Antibody side chains at the arginine loop of an AMP-binding enzyme

An arginine, followed by an asparagine and a run of small residues, marked an exposed loop on the target, an AMP-binding enzyme from Pseudomonadota. An antibody Fv against this site was altered by side-chain swaps, each variant being compared with the baseline, the best design so far. All structures and outcomes were computed, and none was checked by experiment.

Target sequence: MFISGGENVYPAEIEAVVAGIAGVKEAATVGVADERWGEVGHLFWVAHPGASVACRHSGSSSRNLARYKTPKHFSRIDALPRNGAGKVLKIFLREMAATETVSE

Starting antibody: VH: QVQLQESGPGLVKPSQTLSLSCTVSGGSISSNADSLSWIRQYPGKGLEWIGYIVGGGLILYNPSLKSRITISQHTSENQFSLKLNSVTVADTAVYYCARLHAPSLSDEKSFIWGQGTMVTVSS VL: QSVLTQPPSASGSPGQSVTISCTGTSSDIGDDDYFSWYQHHPGKAPKLIISEESERLSGVPDRFSGSKSGNTASLTVSGLQAEDEAEYYCSSTTDSGIEVFGGGTKLTVL

Modelled complex:
């Protein structure tokens, strides 16, 4: 969970919507610092082999997420970083997000 | 069938560096999709996580050991390794390597531990 | 300090059910955290049996089940069999990615 504009945002809800998009194998969402909202969502997604769909396009917003829940950032990666029990390691996703924000 | 095997010295003197390697057989280490971990069990105590290397380069160590640990992935040799500097008797333990290979997170074969190797630190 | 507290022992007769608890006792382990369970027969490799991304791994008997309420995870072994005698460890991962294990529970089949 992270807080965006004073509202609770649950990554699992976002991830469920995104998992329904054709070509998306899996996804994970982290909250990242934002000067305007406190935190906003950064979505990381993994494509099925041969897929090229970009999750940041408007098709994701038509899946009934409230505006404050919709991620502001999207990144495609080859695989989600997981520990030995299969838990997604969000510390590494947050580090990746910080690097991309500086570069943009 | 994928198996992991730890190897290294069974006896190490205090102040030396403990070096262990873990060899994967029956499969290959992925350069970017595996989680490779080291865990230990001190005699008569529970398990302690040492650290992991994930995606071929994302590393995290147990803070209590961080200054003494190096974990490395040797993908072409189908191995990964642990070095623990400046050992003391408190480092005497069974050392396990472990791997998650994530084509399926529901399959027990994706979550494999080695049999463990006993390392004694003694003068 | 992140700590997972388990009872040091548990026991049951064949065919009964036994529940092993695992409670997070630090601010780093809370009701948003996922718990995993490992089975460890002495002299063998530890084996992951329950993960929150996969409630029970394939090949693990369906008499093993996991649940969670707040910062307490529970492993239930129903229809207890002699082969279930082992040490059981819970584990969790802090938000910073640090893995922690419980002290372990020795399950005895009477």
């Amino acid at each position: 969970m992270f807080i965006s504009g004073g509202e609770n945002v649950y990554p699992a809800e976002i991830e469920a919507v995104v998992a329904g998009i054709a070509g998306v194998k899996e996804a994970a969402t982290v909250g990242v610092a934002d000067e305007r909202w406190g935190e906003v969502g950064h979505l990381f997604w993994v494509a099925h082999p041969g897929a090229s769909v970009a999750c940041r396009h408007s098709g994701s917003s038509s899946r009934n997420l409230a505006r404050y829940k919709t991620p502001k950032h999207f990144s495609r990666i080859d695989a989600l970083p997981r520990n030995g029990a299969g838990k997604v390691l969000k510390i590494f996703l947050r580090e990746m997000a910080a690097t991309e924000t500086v570069s943009e | 069938q994928v198996q992991l095997q730890e190897s290294g010295p069974g006896l190490v003197k205090p102040s030396q560096t403990l070096s262990l390697s873990c060899t994967v057989s029956g499969g290959s280490i992925s350069s970017n999709a595996d989680s490779l971990s080291w865990i230990r069990q001190y005699p008569g105590k529970g398990l302690e996580w040492i650290g992991y290397i994930v995606g071929g380069g994302l590393i995290l160590y147990n803070p209590s050991l961080k200054s003494r640990i190096t974990i490395s992935q040797h993908t072409s040799e189908n191995q990964f390794s642990l070095k623990l500097n400046s050992v003391t008797v408190a480092d005497t333990a069974v050392y396990y390597c472990a791997r998650l290979h994530a084509p399926s997170l529901s399959d027990e074969k994706s979550f494999i531990w080695g049999q463990g190797t006993m390392v004694t630190v003694s003068s | 300090q992140s700590v997972l507290t388990q009872p040091p022992s548990a026991s049951g007769s064949p065919g009964q059910s036994v529940t092993i608890s695992c409670t997070g006792t630090s601010s780093d382990i809370g009701d948003d955290d996922y718990f995993s369970w490992y089975q460890h027969h002495p002299g063998k490799a530890p084996k992951l049996i329950i993960s929150e991304e996969s409630e029970r791994l394939s090949g693990v008997p369906d008499r093993f089940s996991g649940s969670k309420s707040g910062n307490t995870a529970s492993l239930t072994v129903s229809g207890l069999q002699a082969e279930d005698e082992a040490e059981y460890y819970c584990s969790s991962t802090t938000d910073s990615g640090i893995e922690v294990f419980g002290g372990g529970t020795k399950l005895t089949v009477l």

Numbering runs sequentially along each chain, without an antibody numbering scheme. Antibody residues are always marked heavy-chain or light-chain, and all others belong to the target.

At the start, heavy-chain Ser35, Leu100 and Leu105 surrounded Arg82, while light-chain Thr93 and Glu99 hydrogen-bonded to Asn83. Heavy-chain Tyr52 and Leu58 rested against Phe92 on the neighboring helix.

Swapping heavy-chain serine 104 to proline, in CDR-H3, left predicted affinity about the same. The serine had no steady contact, whereas the proline's backbone hydrogen-bonded to Lys25. Heavy-chain Leu105 moved from Arg82 to Pro49, so gains and losses may have cancelled. The baseline stayed.

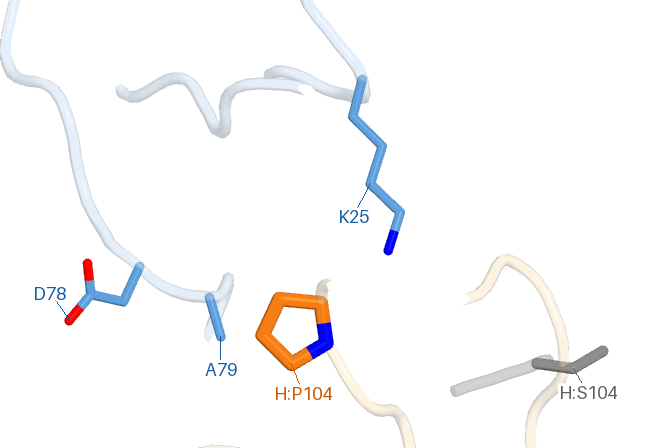
Heavy-chain serine 104 to proline near Lys25, with the old side chain gray, the new one orange and target residues blue. Dashes in these pictures mark polar contacts in a single prediction; a bond that most other predictions lack is treated as absent in the text.

The next variant changed heavy-chain glycine 55 to proline and leucine 58 to methionine, plus light-chain glutamates 53 and 99 to aspartate. The modelled interaction got weaker. The proline reached Arg82 and the methionine added Met96, but heavy-chain Tyr52 lost Phe92 and heavy-chain Phe111 left Gly84 and Ala85. Light-chain Asp99 bonded to Asn83 without the glutamate's packing, and light-chain position 53 remained out of contact. No single swap could be blamed.

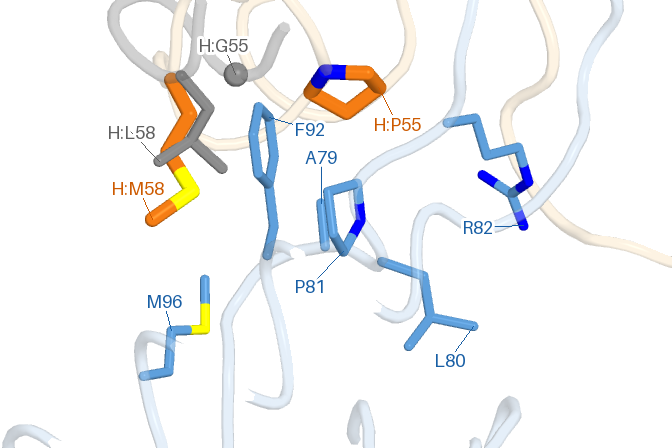
Heavy-chain glycine 55 to proline and leucine 58 to methionine, with Arg82, Phe92 and Met96.

Alone, heavy-chain glycine 55 to proline was predicted to destabilize the complex severely. The glycine had no steady contact, and the variant could not be placed reliably. Proline restricts the backbone, perhaps in a way this version of CDR-H2 could not accommodate.

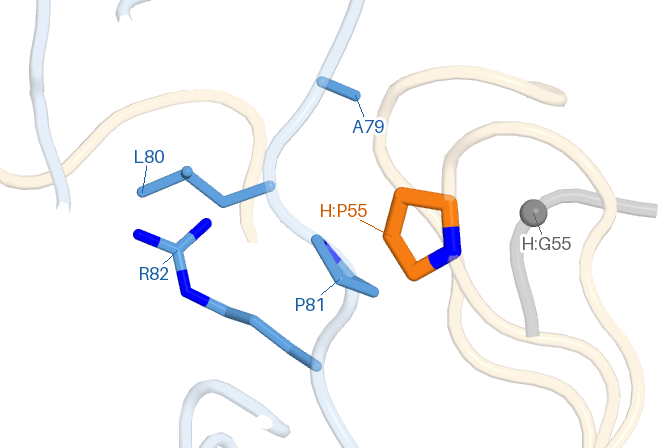
Heavy-chain glycine 55 to proline beside Pro81 and Arg82.

Predicted affinity decreased when heavy-chain serine 35 to asparagine and leucine 105 to glutamate were combined with light-chain serine 51 to phenylalanine and threonine 93 to tyrosine. The tyrosine lay against Asn83 but lacked the threonine's hydrogen bonds to Asn83 and Lys87, a plausible cost. The asparagine kept the bond to the Arg82 backbone, the glutamate sat by Pro49 instead of Arg82, and the phenylalanine only grazed Ala85.

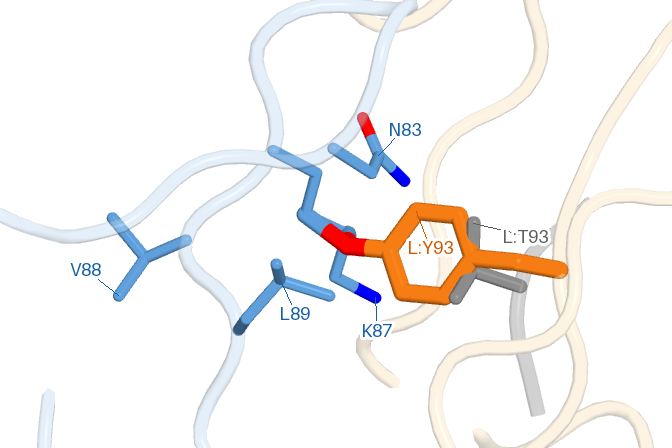
Light-chain threonine 93 to tyrosine, with Asn83 and Lys87.

With heavy-chain serine 35 to leucine and tyrosine 52 to serine, the modelled interaction got much weaker. No dependable pose emerged. Leucine cannot make the serine's bond to the Arg82 backbone, and serine cannot span Asn83, Leu89 and Phe92 as the ring had, so either loss could have mattered.

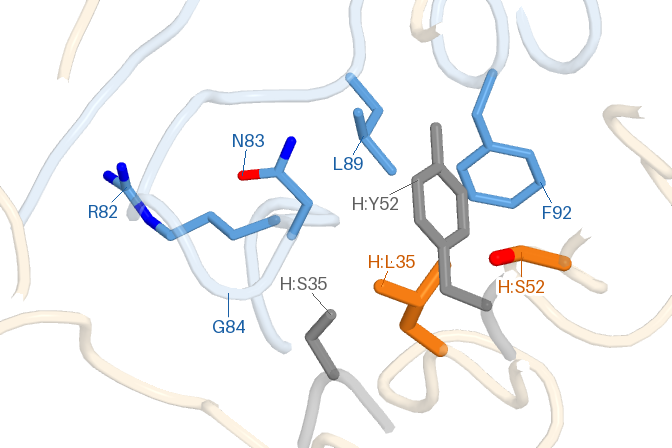
Heavy-chain serine 35 to leucine and tyrosine 52 to serine, with Arg82, Asn83, Leu89 and Phe92.

Heavy-chain glycine 56 to tyrosine, together with leucine 58 to methionine, was predicted to stabilize the complex. Where glycine had offered no steady contact, tyrosine packed against Met96 and hydrogen-bonded to the backbone of Asp78 and Ala79. The methionine kept Phe92 and extended to Met96. The pair seemed to suit a greasy patch edged by exposed backbone, and both entered the baseline.

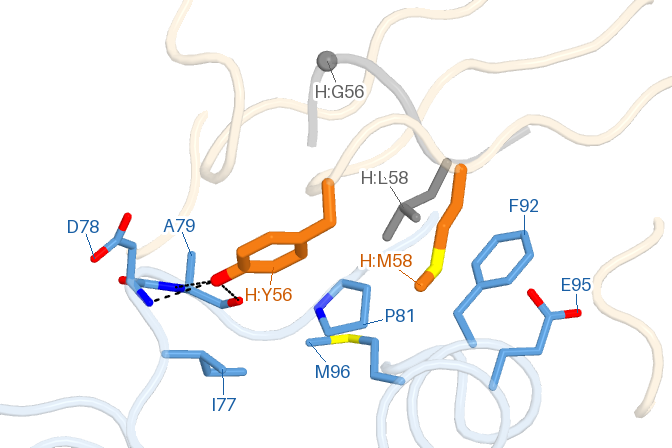
Heavy-chain glycine 56 to tyrosine and leucine 58 to methionine, with Asp78, Ala79, Phe92 and Met96.

Swapping heavy-chain alanine 102 to glutamine increased predicted affinity. Alanine had only brushed Ala79 and Arg82. Glutamine lay along Arg82 and hydrogen-bonded to it and to the Leu80 backbone, probably helped by its reach and by an amide that both donates and accepts. This swap earned the gain alone and was carried forward.

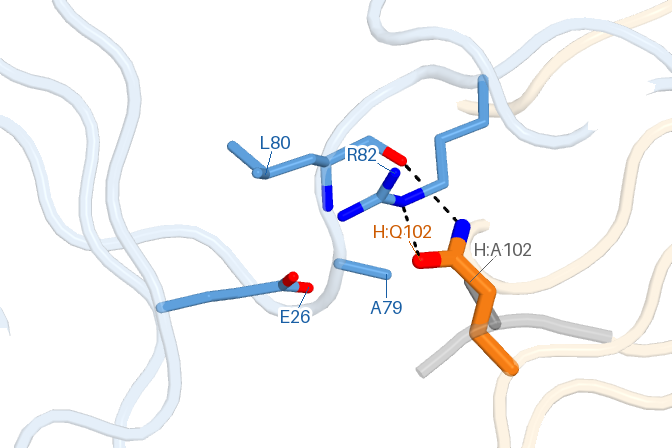
Heavy-chain alanine 102 to glutamine, with Leu80 and Arg82.

The modelled interaction got weaker with heavy-chain tyrosine 52 to methionine and leucine 100 to asparagine. Methionine retained Asn83 and Leu89 but missed Phe92. Asparagine gave up the leucine's packing on Arg82 for Gly84 and a bond to the Asn83 backbone, while heavy-chain Gln102 lost its bond to Leu80. The new polar contact apparently did not repay these losses.

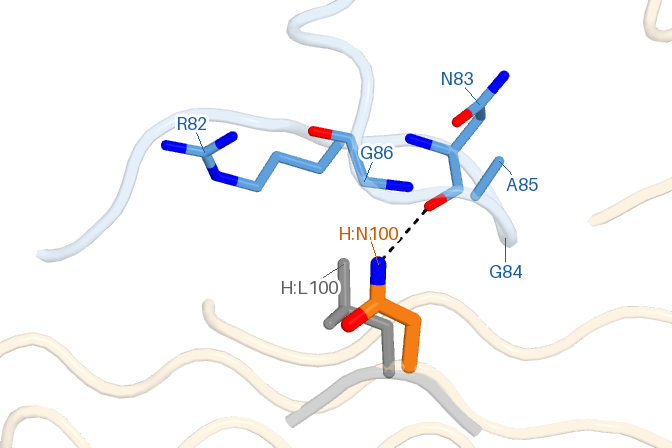
Heavy-chain leucine 100 to asparagine, with Arg82, Asn83 and Gly84.

Heavy-chain leucine 105 to phenylalanine, paired with light-chain serine 36 to alanine, made no appreciable difference to predicted affinity. The ring touched Pro49 as the leucine did in this baseline, and the alanine stayed at the fringe of Ala85. Neither was kept.

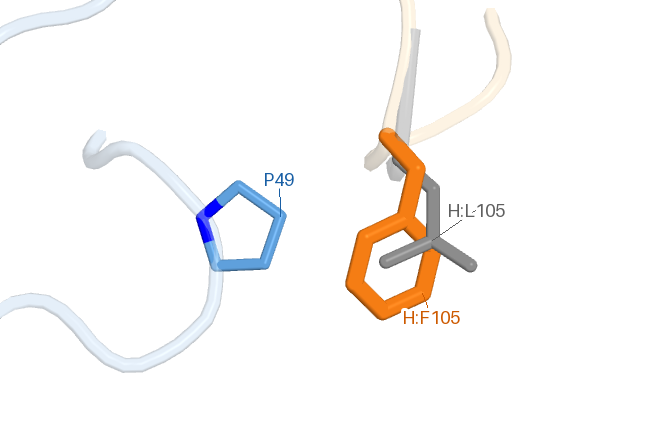
Heavy-chain leucine 105 to phenylalanine beside Pro49.

Another variant combined heavy-chain alanine 33 to arginine, glycine 55 to proline and aspartate 107 to threonine with light-chain aspartate 32 to tyrosine. The modelled interaction got stronger. Unlike the alanine, which had grazed Ala79, the arginine packed on Asp78 and bonded to its backbone, despite sitting near the like-charged Lys25. The proline settled against Pro81, the threonine made firmer contact with Lys25, and the tyrosine had no steady partner. All were carried forward, with the credit undivided. The proline had been harmful alone, so its effect probably depended on its neighbors, now including heavy-chain Tyr56.

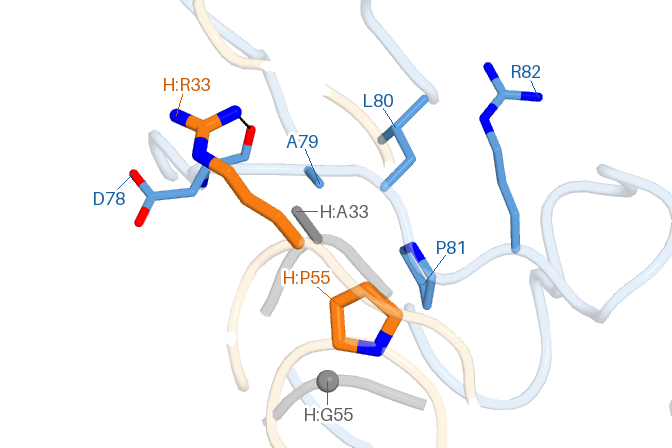
Heavy-chain alanine 33 to arginine and glycine 55 to proline, with Asp78 and Pro81.

Predicted affinity decreased sharply with heavy-chain tyrosine 56 to phenylalanine, leucine 100 to methionine and phenylalanine 111 to serine, plus light-chain aspartate 95 to lysine. Lacking a hydroxyl, the new ring kept Ile77 and Met96 but lost the Asp78 backbone bond. The methionine left Arg82 for Gly84 and Ala85, and the serine gave up the packing along Gly84 to Gly86. The charge reversal removed a salt bridge to Lys87. Any of these could have contributed.

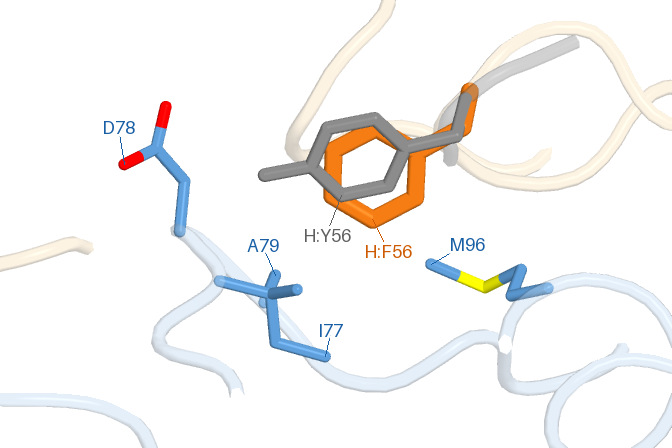
Heavy-chain tyrosine 56 to phenylalanine, with Ile77, Asp78 and Met96.

Light-chain tyrosine 34 to tryptophan neither stabilized nor destabilized the predicted complex noticeably. Both rings covered Ala85, Gly86 and Lys87, though tryptophan kept the backbone bond only to Ala85, where light-chain Ser51 also gained one. Aromatic cover may have mattered more than the exact bonds. The baseline kept tyrosine.

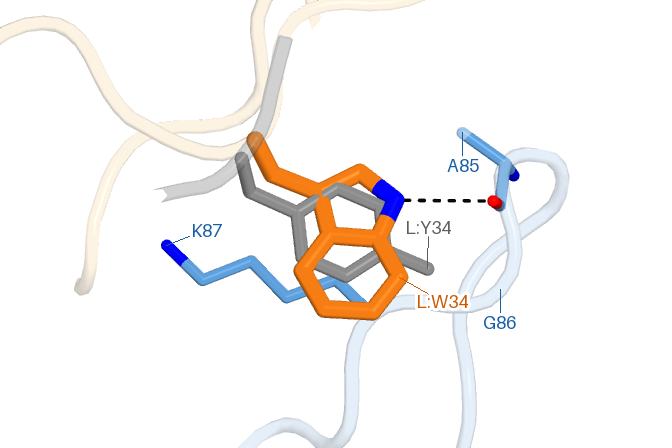
Light-chain tyrosine 34 to tryptophan, with Ala85, Gly86 and Lys87.

Changing heavy-chain arginine 33 to lysine and valine 54 to alanine, along with light-chain threonine 93 to serine and glutamate 99 to aspartate, was predicted to destabilize the complex. The lysine touched Ala79 instead of holding Asp78, the alanine lost Pro81, and the serine no longer packed on Asn83. The aspartate gained a bond to Asn83, but these conservative swaps together seemed to loosen the fit.

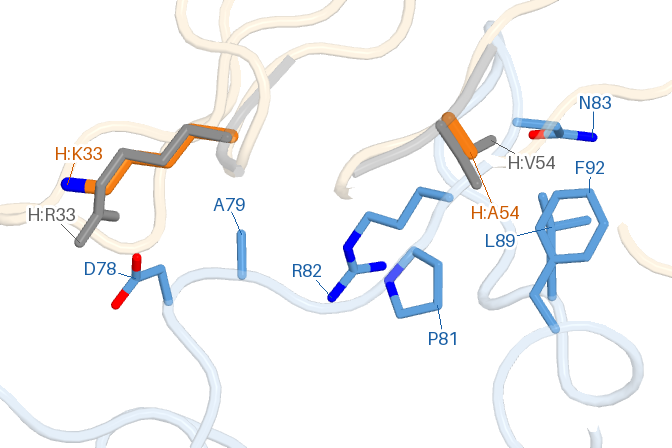
Heavy-chain arginine 33 to lysine and valine 54 to alanine, with Asp78, Ala79, Pro81 and Phe92.

The modelled interaction held steady with heavy-chain serine 104 to threonine and leucine 105 to valine. Threonine firmed up faint contacts with Lys25 and Pro49, and valine took over the leucine's contact with Pro49. This stretch of CDR-H3 again appeared tolerant, and the baseline stood.

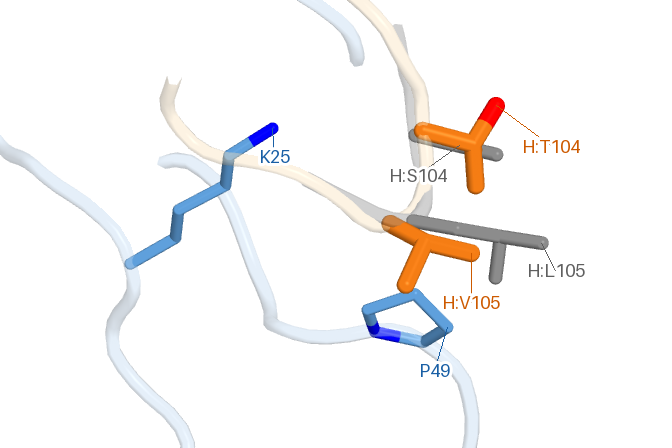
Heavy-chain serine 104 to threonine and leucine 105 to valine, with Lys25 and Pro49.

Light-chain serine 36 and aspartate 95, both changed to tryptophan, decreased predicted affinity. Light-chain Trp36 packed on Ala85 and Lys87 and bonded to the Ala85 backbone, a bond that light-chain Tyr34 lost. Light-chain Trp95 scarcely reached Lys87, so the missing salt bridge may have outweighed the extra packing.

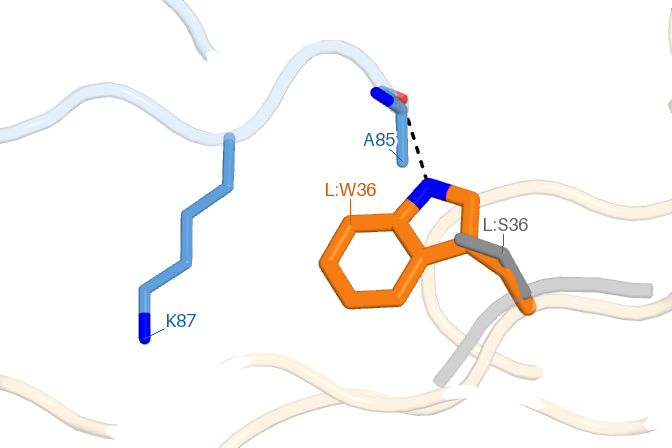
Light-chain serine 36 to tryptophan, with Ala85 and Lys87.

With heavy-chain valine 54 to lysine, the modelled interaction got far weaker. Valine had nestled against Pro81 and Phe92, and the variant yielded no trustworthy pose. A long, charged side chain probably fitted poorly in that nonpolar space.

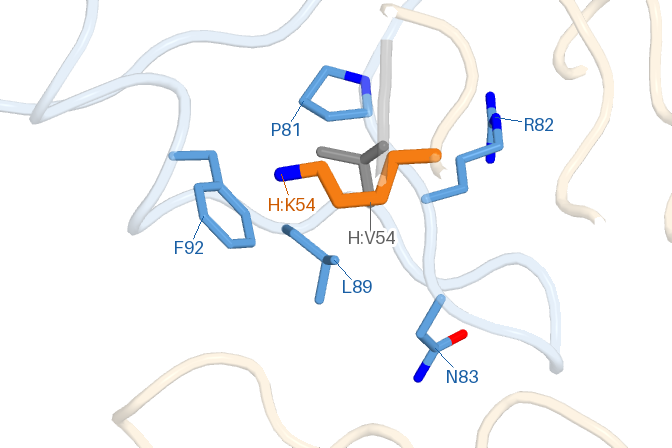
Heavy-chain valine 54 to lysine, with Pro81 and Phe92.

The best design therefore carried heavy-chain Arg33, Pro55, Tyr56, Met58, Gln102 and Thr107, plus light-chain Tyr32. Its predicted affinity was far above the starting antibody's, with moderate confidence in the modelled interface.

Final antibody: VH: QVQLQESGPGLVKPSQTLSLSCTVSGGSISSNRDSLSWIRQYPGKGLEWIGYIVPYGMILYNPSLKSRITISQHTSENQFSLKLNSVTVADTAVYYCARLHQPSLSTEKSFIWGQGTMVTVSS VL: QSVLTQPPSASGSPGQSVTISCTGTSSDIGDYDYFSWYQHHPGKAPKLIISEESERLSGVPDRFSGSKSGNTASLTVSGLQAEDEAEYYCSSTTDSGIEVFGGGTKLTVL

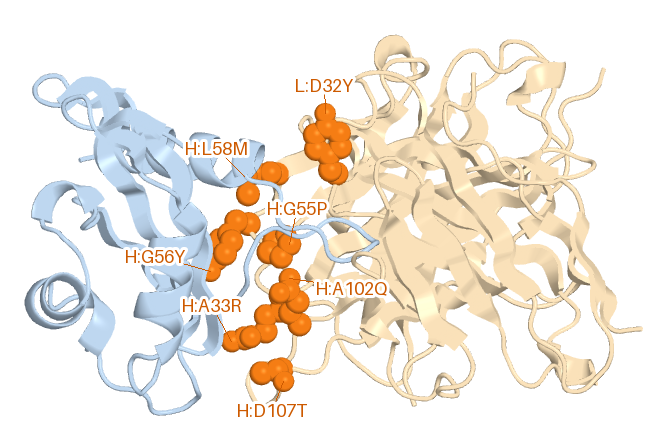
The final complex, with the target pale blue, the antibody pale orange and changed side chains as orange spheres.

Around Arg82, the predictions favored heavy-chain glutamine 102, the clearest single gain, alongside heavy-chain serine 35 for backbone bonding and leucine 100 for packing. The nonpolar face formed by Pro81, Leu89, Phe92 and Met96 was best served by heavy-chain tyrosine 52, valine 54 and methionine 58, with heavy-chain tyrosine 56 and arginine 33 bonding to the Asp78 backbone. From Asn83 to Lys87, they favored aromatic rings at heavy-chain 111 and light-chain 34, a small hydrogen-bonding threonine at light-chain 93 and an acid at light-chain 95. Most of these preferences were inferred from grouped swaps.

Heavy-chain positions 104 and 105 tolerated several side chains without predicted gain. The predictions argued against lysine at heavy-chain 54, proline at heavy-chain 55 in its original surroundings, and combinations that stripped away aromatic packing or the salt bridge to Lys87.